# Fitting a minibinder to the loops of a NUDIX hydrolase

How can a small protein hold a surface where charged aspartates sit beside greasy leucine and tryptophan side chains? Covering the greasy groups is favourable, but burying a charge or a backbone carbonyl costs energy unless a partner replaces the lost water. A mostly loop-built site on a NUDIX hydrolase from the Terrabacteria group poses this problem for a 94-residue minibinder.

Target sequence: MRVANKAIIVRDEHLLVTVNSGDFPTFYLCPGGGQDHGEDAYAGLRRECREEIGCEVLVGELAFVRDYIAADHEFADQDAWAHQREAYFFCDLAPGAEPRMTDAGDLWQTGIAWLPVDGLHDQPLWPRALARWLATAEADRPRYLGNVN

Starting binder: GEYEVLVVIAPDRREARRAKRELTERRGYALRSYFRAPERHARRVLRELAAEGLLDEETFTGRLDEADIRRLMRALAEGEPSPPYALVLVRRPA

The two are predicted to dock like this:
């Protein structure tokens, strides 16, 4: 099992995402990735953001945790062996920061984008559960989502 | 069908991205997947496939069908996550 941390960064009612492309339809993810040995979630998430969006981030509150057991989901034919626990944190960009591609991001990453929050359900954003969670009234948001994508 | 398969072992993400860019933009490959696995583990997997006649042990190239590509990827994925990266690249045979 792999542990990963993801940043929910909203600015001007737009969610910051990575653009991921290959021999598959383009899809979006929150910035972030695998936690290395010797890192806590905060350190790992800041490192991943430097690598993927070229920015220091201010890590805020934990939003939710999910499990991704790939064998149970849409991409099982591609990566049925993957199991990842993901923690999502609200993050802010450091003052003056402007996100950009770097040469150290995930191998599938081909860009970054800002998506309108009110249209996320129409975007190829994964997990789909994220759009539903953001649309849920704050008082009703669960902290652990289970095995979802 | 069969694909021409190339496996590249890169020491870190920057080198992995550089190799991906070169091979996909200039050599006609597509990145099928990548894995974080110890080099010893990745090389053991490649030697096992080479012993079956599926890969050239010196070049890490071969012609594999989809089932053998999935077997290669599953074996690479069983390694403990660490640098380096093992890239599995494919292209159609000439």
């Amino acid at each position: 099992m792999r542990v990963a941390n993801k940043a929910i960064i909203v600015r001007d009612e737009h969610l910051l995402v990575t653009v991921n492309s290959g021999d598959f339809p383009t899809f979006y993810l929150c910035p972030g990735g695998g936690q290395d040995h010797g890192e806590d979630a905060y350190a790992g998430l800041r490192r991943e953001c430097r690598e993927e969006i070229g920015c220091e981030v201010l890590v805020g509150e934990l939003a939710f945790v999910r499990d991704y057991i790939a064998a149970d989901h849409e991409f099982a034919d591609q990566d049925a062996w993957a199991h990842q626990r993901e923690a999502y944190f609200f993050c802010d960009l450091a003052p003056g920061a402007e996100p950009r591609m770097t040469d150290a991001g995930d191998l599938w990453q081909t860009g970054i984008a800002w998506l309108p929050v009110d249209g996320l359900h129409d975007q190829p954003l994964w997990p789909r559960a994220l759009a539903r969670w953001l649309a849920t009234a704050e008082a009703d948001r669960p902290r652990y989502l289970g095995n979802v994508n | 069908g069969e694909y021409e398969v190339l496996v590249v072992i890169a020491p870190d993400r920057r080198e992995a991205r550089r190799a991906k860019r070169e091979l996909t933009e200039r050599r006609g490959y597509a990145l099928r997947s990548y894995f974080r696995a110890p080099e010893r583990h990745a090389r053991r997997v490649l030697r096992e496939l080479a012993a079956e006649g599926l890969l050239d042990e010196e070049t890490f190239t071969g012609r594999l069908d989809e089932a053998d590509i999935r077997r290669l990827m599953r074996a690479l994925a069983e390694g403990e996550p660490s640098p380096p990266y093992a890239l599995v690249l494919v292209r159609r045979p000439a």

Every structure and effect on binding here is a computer model's judgement, not a measurement. Each candidate mutates the best binder so far, called the template.

## A16F/R17Y/A30F

Would A16F/R17Y/A30F be a step backward for this binder?

Prediction: Yes, binding worsens greatly. In the binder's first helix, Ala16 and Arg17 rest against target Leu107, and Arg17 hydrogen-bonds to the backbone of target Asp106 and Gln109. Binder Ala30, in the second strand, grazes target Asp23. The candidate cannot be placed reliably, so its contacts are unknown. The aromatic rings may crowd the site, and tyrosine lacks arginine's charge.

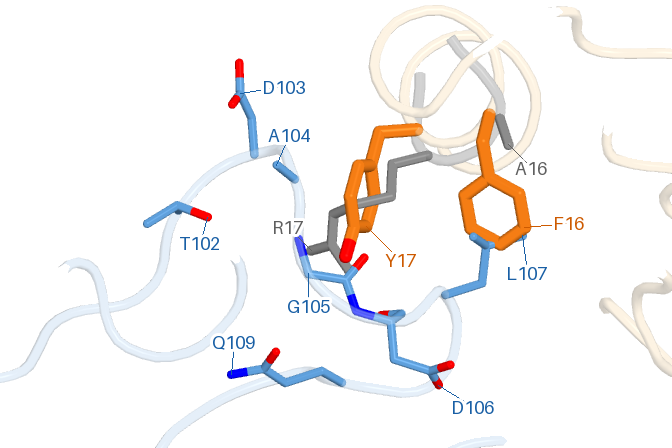
R17Y and A16F, overlaid on the template's pose near target Asp103 and Leu107, with old side chains gray, new ones orange and target residues blue. The close-ups each come from a single predicted structure, whose polar contacts are dashed; a bond that most other predictions lack is treated as absent in the text.

## K20Q/L31M

What would you expect K20Q/L31M to do to binding strength?

Prediction: Probably weaken it. Binder Lys20, in the first helix, hydrogen-bonds to the backbone of target Leu107, while binder Leu31, in the second strand, lies against target Leu107 and Trp108. No dependable pose emerges. Methionine stays hydrophobic, so the shorter, neutral glutamine is the likelier cause.

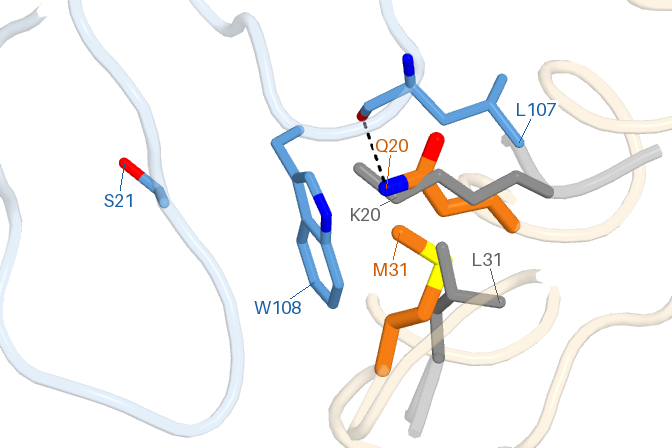
L31M and K20Q near target Ser21, Leu107 and Trp108.

## A16R/R17Y/R36K

Does A16R/R17Y/R36K favour binding or disfavour it?

Prediction: Disfavours it. Binder Ala16 and Arg17 again change beside target Leu107, as does binder Arg36, a loop residue salt-bridged to target Asp36. The new pose is uncertain. An arginine at 16 apparently cannot make up for the combined changes.

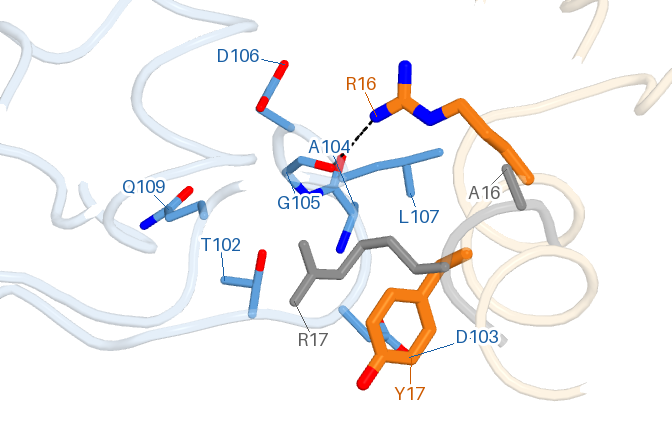
R17Y and A16R beside target Asp103, Asp106 and Leu107.

## A16L/R17E/K20E

Is the A16L/R17E/K20E candidate a stronger binder than the template?

Prediction: No, far weaker. Binder Arg17 and Lys20 donate hydrogen bonds to the target's backbone, which glutamate side chains normally cannot do. With no trustworthy pose, repulsion from target Asp103 and Asp106 is a plausible guess, as is crowding of target Leu107 by the new leucine.

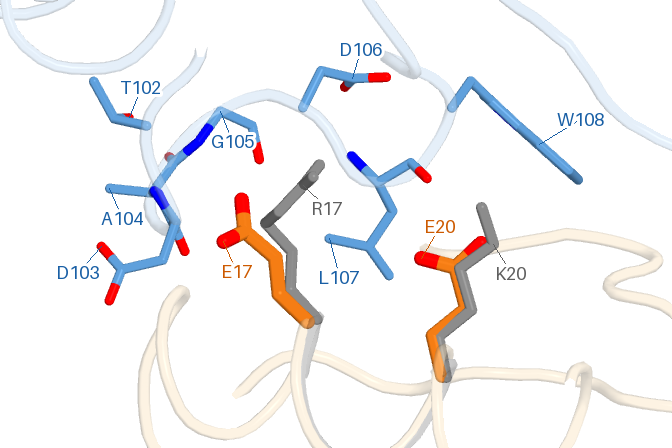
R17E and K20E, overlaid on the template's pose along target Asp103 to Trp108.

## R14K/Y34F/L87Q

Would R14K/Y34F/L87Q tighten or loosen the grip on the target?

Prediction: Loosen it. Binder Arg14, in the first helix, pairs with target Asp103. Binder Tyr34, in the second strand, hydrogen-bonds to target Asp106 and covers target Leu107 and Trp108, while binder Leu87, in the fourth strand, also touches that leucine. The candidate's placement is unclear, but losing the tyrosine hydroxyl or making position 87 polar could each be costly.

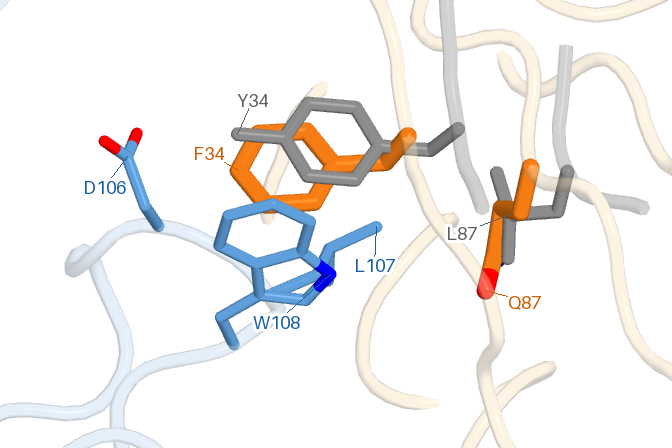
Y34F and L87Q near target Asp106, Leu107 and Trp108.

## R13K/L31M

Would R13K/L31M set this binder back?

Prediction: No, it is a step forward, and this becomes the template. In the first helix, binder Lys13 keeps arginine's salt bridge to target Glu51 and hydrogen bond to the backbone of target Ala104. It remains near the like-charged target Arg47, and gives up the bridge to target Glu48 and the packing on Ala104 and Gly105. Binder Met31 covers target Leu107 and Trp108 as leucine did.

These contacts do not explain the gain. Methionine is evidently acceptable here, which adds to the suspicion on K20Q earlier.

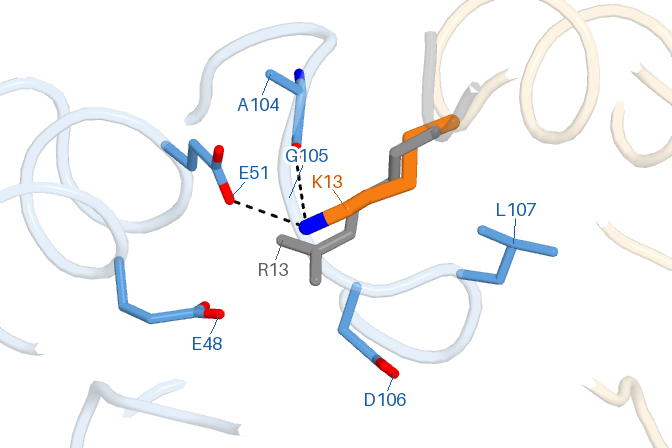
R13K near target Glu48, Glu51, Ala104 and Gly105.

## R32E/R70L/L87K

What should R32E/R70L/L87K do to the strength of binding, if anything?

Prediction: Probably weaken it severely. In the template, binder Arg32 in the second strand brushes target Trp108, and binder Arg70 in the third helix hydrogen-bonds to the backbone of target Asp77. Leucine cannot make that bond, and a lysine at 87 would put charge against target Leu107. No reliable pose is found, and the causes cannot be separated.

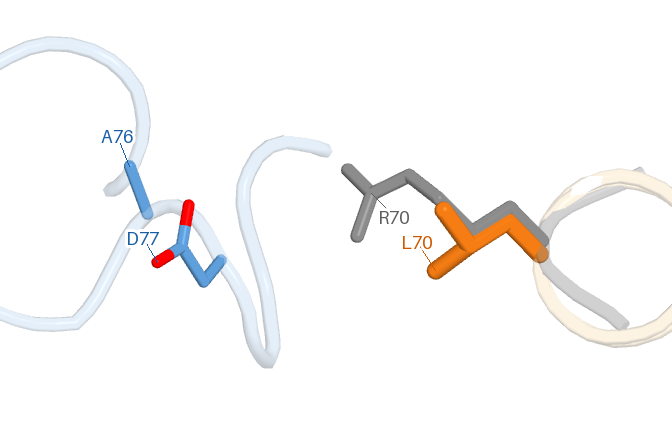
R70L, overlaid on the template's pose beside target Ala76 and Asp77.

## R17D/R32H/A77S

Does R17D/R32H/A77S help binding or hinder it?

Prediction: Hinders it greatly. Binder Arg17 now bonds to the backbone of target Gly105 and Asp106, binder Arg32 skims target Trp108, and binder Ala77 in the third helix touches target Trp81. The candidate has no settled placement. A short, negative aspartate at 17 seems especially ill-suited to a loop offering carbonyls and acids.

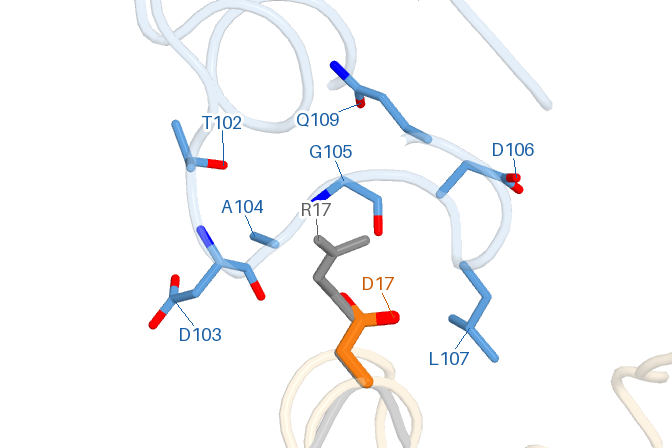
R17D, overlaid on the template's pose near target Asp103, Gly105 and Asp106.

## R14E/A30G

Does R14E/A30G make a stronger binder than the template?

Prediction: No, a weaker one. Binder Glu14 loses the salt bridge to target Asp103, and binder Gly30, like alanine, only grazes target Asp23. Elsewhere, binder Met31 and Arg32 gain bonds to that aspartate, binder Met73 meets target Gln78, and binder Lys13 leaves target Arg47. These changes seemingly fail to offset an acid near the acidic loop, or a flexible glycine in the strand.

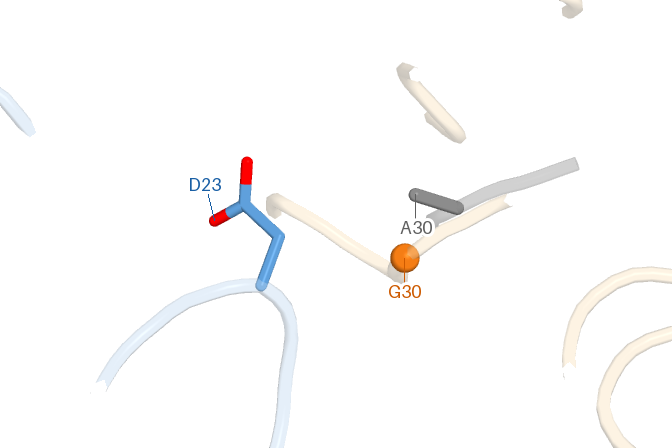
A30G beside target Asp23.

## R17T/A77M/L87V

Would R17T/A77M/L87V tighten the hold or loosen it?

Prediction: Loosen it. Binder Thr17 loses arginine's backbone hydrogen bonds and scarcely reaches target Asp103 and Leu107. Binder Val87 still touches target Leu107. Binder Met77 contacts target Trp81 and Ala82, while binder Phe35 loses that tryptophan. The shortened side chain at 17 is the most plausible cause.

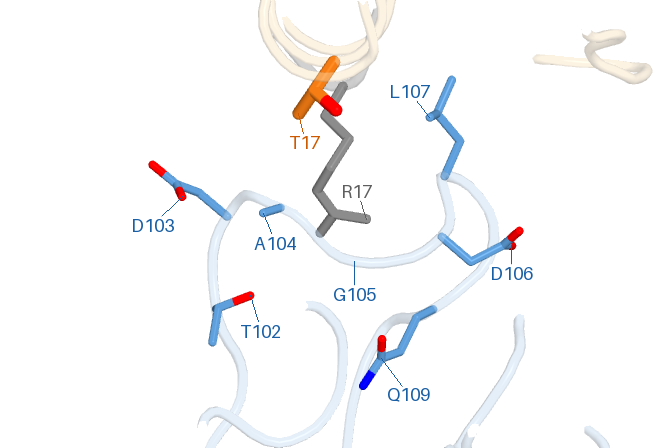
R17T facing target Asp103, Gly105, Asp106 and Leu107.

## Y34D/F35L

Would Y34D/F35L be a step backward?

Prediction: Yes, a large one. Binder Tyr34 bonds to target Asp106 and covers target Leu107 and Trp108, while its strand neighbour Phe35 rests on target Trp81. The model cannot position the candidate with confidence. Aspartate probably both uncovers the greasy patch and repels target Asp106, and the smaller leucine may add to the loss.

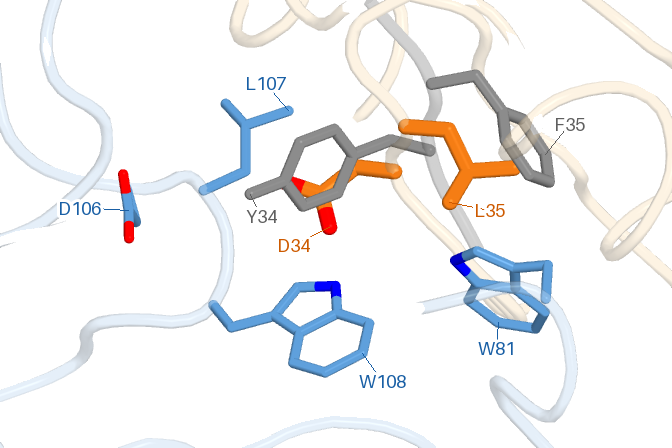
Y34D and F35L near target Trp81, Asp106, Leu107 and Trp108.

## K13Q/K20P

What effect would you expect K13Q/K20P to have on binding?

Prediction: Probably a much weaker interaction. Binder Lys13 bonds to target Glu51 and the backbone of target Ala104, and binder Lys20 to the backbone of target Leu107. No convincing pose remains. Both charges are removed, and proline may also distort the helix that presents these side chains.

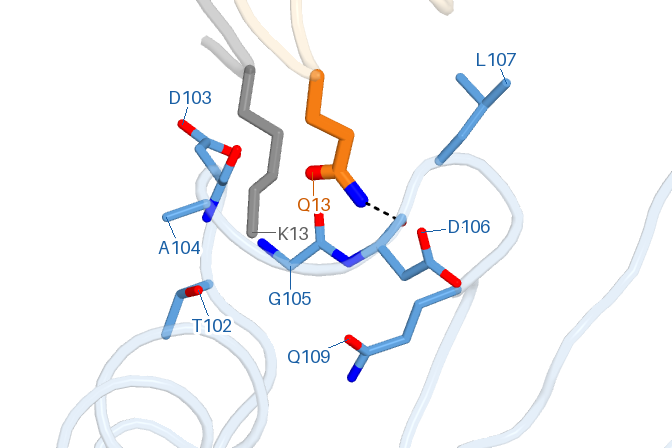
K13Q near target Asp103, Ala104 and Gly105.

## R14H/R17K/R36Q

Does R14H/R17K/R36Q favour binding or disfavour it?

Prediction: Neither, it seems, so the template stays. Binder His14 and Gln36 give up the salt bridges to target Asp103 and Asp36, though like-charge encounters with target Arg2 and Arg47 also disappear. Binder Lys17 still packs against target Leu107 and bonds to the loop backbone, now at target Asp103 and Gly105. This suggests that a long, positive side chain suffices at 17, and that those salt bridges are dispensable.

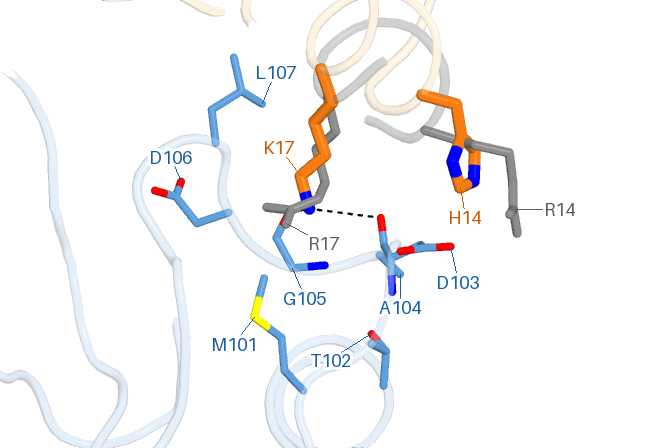
R17K and R14H near target Asp103, Gly105 and Leu107.

## Y3R/Y29F/S33G

Is the Y3R/Y29F/S33G candidate a stronger binder than the template?

Prediction: Yes, stronger, and all three mutations carry forward. In the binder's first strand, Arg3 forms a salt bridge with target Asp23, where tyrosine had no lasting contact. In the second strand, binder position 29 stays out of contact, and Gly33 still brushes target Trp108 but no longer Gln78.

Binder Met31 gains a backbone-to-backbone hydrogen bond with target Asp23, binder Arg32 packs against that aspartate, and binder Tyr85 meets target Leu107. Binder Lys13 leaves target Arg47 and Glu51, and binder Arg70 loses its bond to target Asp77. The new charge pair is an appealing explanation, but no candidate tests it alone.

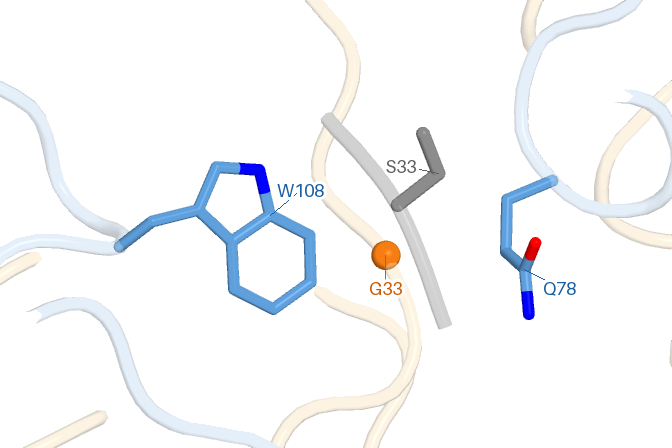
S33G near target Gln78 and Trp108.

## L6V/G79S/P84D

Would L6V/G79S/P84D tighten or loosen the grip?

Prediction: Tighten it, making this the new template. Binder position 6, in the first strand, and loop positions 79 and 84 have no persistent target contact before or after. Binder Ala16 stops packing against target Leu107. The contacts leave the gain unexplained, though an effect on the binder's own fold is possible.

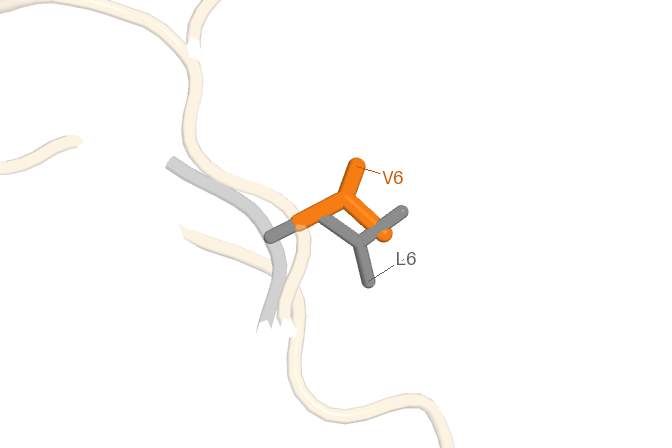
L6V, with no target residue close enough to be drawn.

## K13D/M31G/R70A

Would K13D/M31G/R70A be a setback for this binder?

Prediction: Yes, binding worsens sharply, and the template stays. Binder Lys13 bonds to the backbone of target Ala104 and Gly105, binder Met31 covers target Leu107 and Trp108 while bonding to Asp23, and binder Arg70 only skims target Asp77. The candidate's pose is unresolved. Reversing the charge at 13 and stripping the side chain at 31 are the likelier causes.

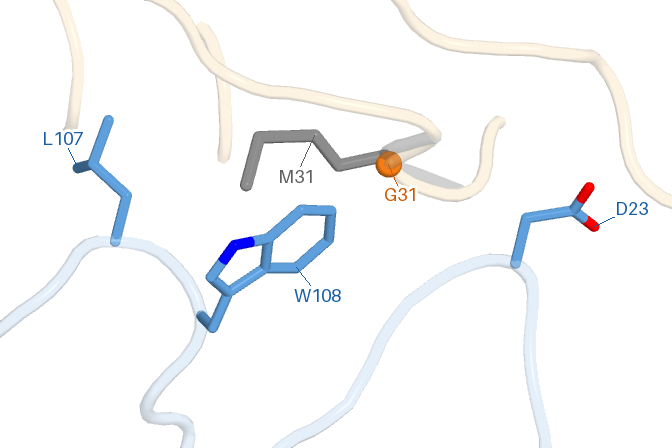
M31G, overlaid on the template's pose near target Asp23, Leu107 and Trp108.

## What this target wants from a binder

The best design carries Y3R/L6V/R13K/Y29F/L31M/S33G/G79S/P84D. It has a confidently modelled interface and is predicted to bind far better than the start.

Final binder: GEREVVVVIAPDKREARRAKRELTERRGFAMRGYFRAPERHARRVLRELAAEGLLDEETFTGRLDEADIRRLMRALAESEPSPDYALVLVRRPA

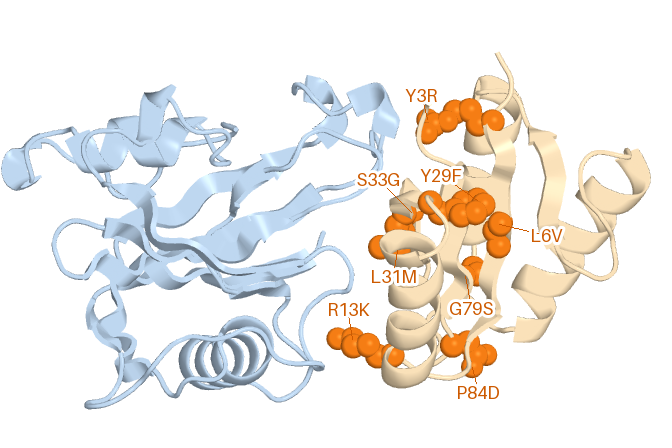
The final complex, with the target pale blue, the binder pale orange and side chains that differ from the start as orange spheres.

The predictions favour long, positive side chains along the binder's first helix. Lys13, Arg17 and Lys20 hydrogen-bond to the backbone of the target loop from Asp103 to Leu107, and binder Arg21 pairs with target Asp103. Lysine appears able to replace arginine at 17.

They also favour hydrophobic cover for target Leu107 and Trp108, supplied by binder Met31 and Tyr34, with Tyr85 joining at the leucine. The Tyr34 hydroxyl adds a hydrogen bond to target Asp106. At target Asp23, the favoured design offers salt bridges from binder Arg3 and Arg32, a backbone bond from Met31, and packing from Ala30 and Val90.

The predictions argue against acidic or uncharged replacements at binder positions 13, 17 and 20, proline in that helix, loss of the side chain at 31 or the tyrosine at 34, and polar residues at 87. Because every candidate combines mutations, each of these preferences remains an inference.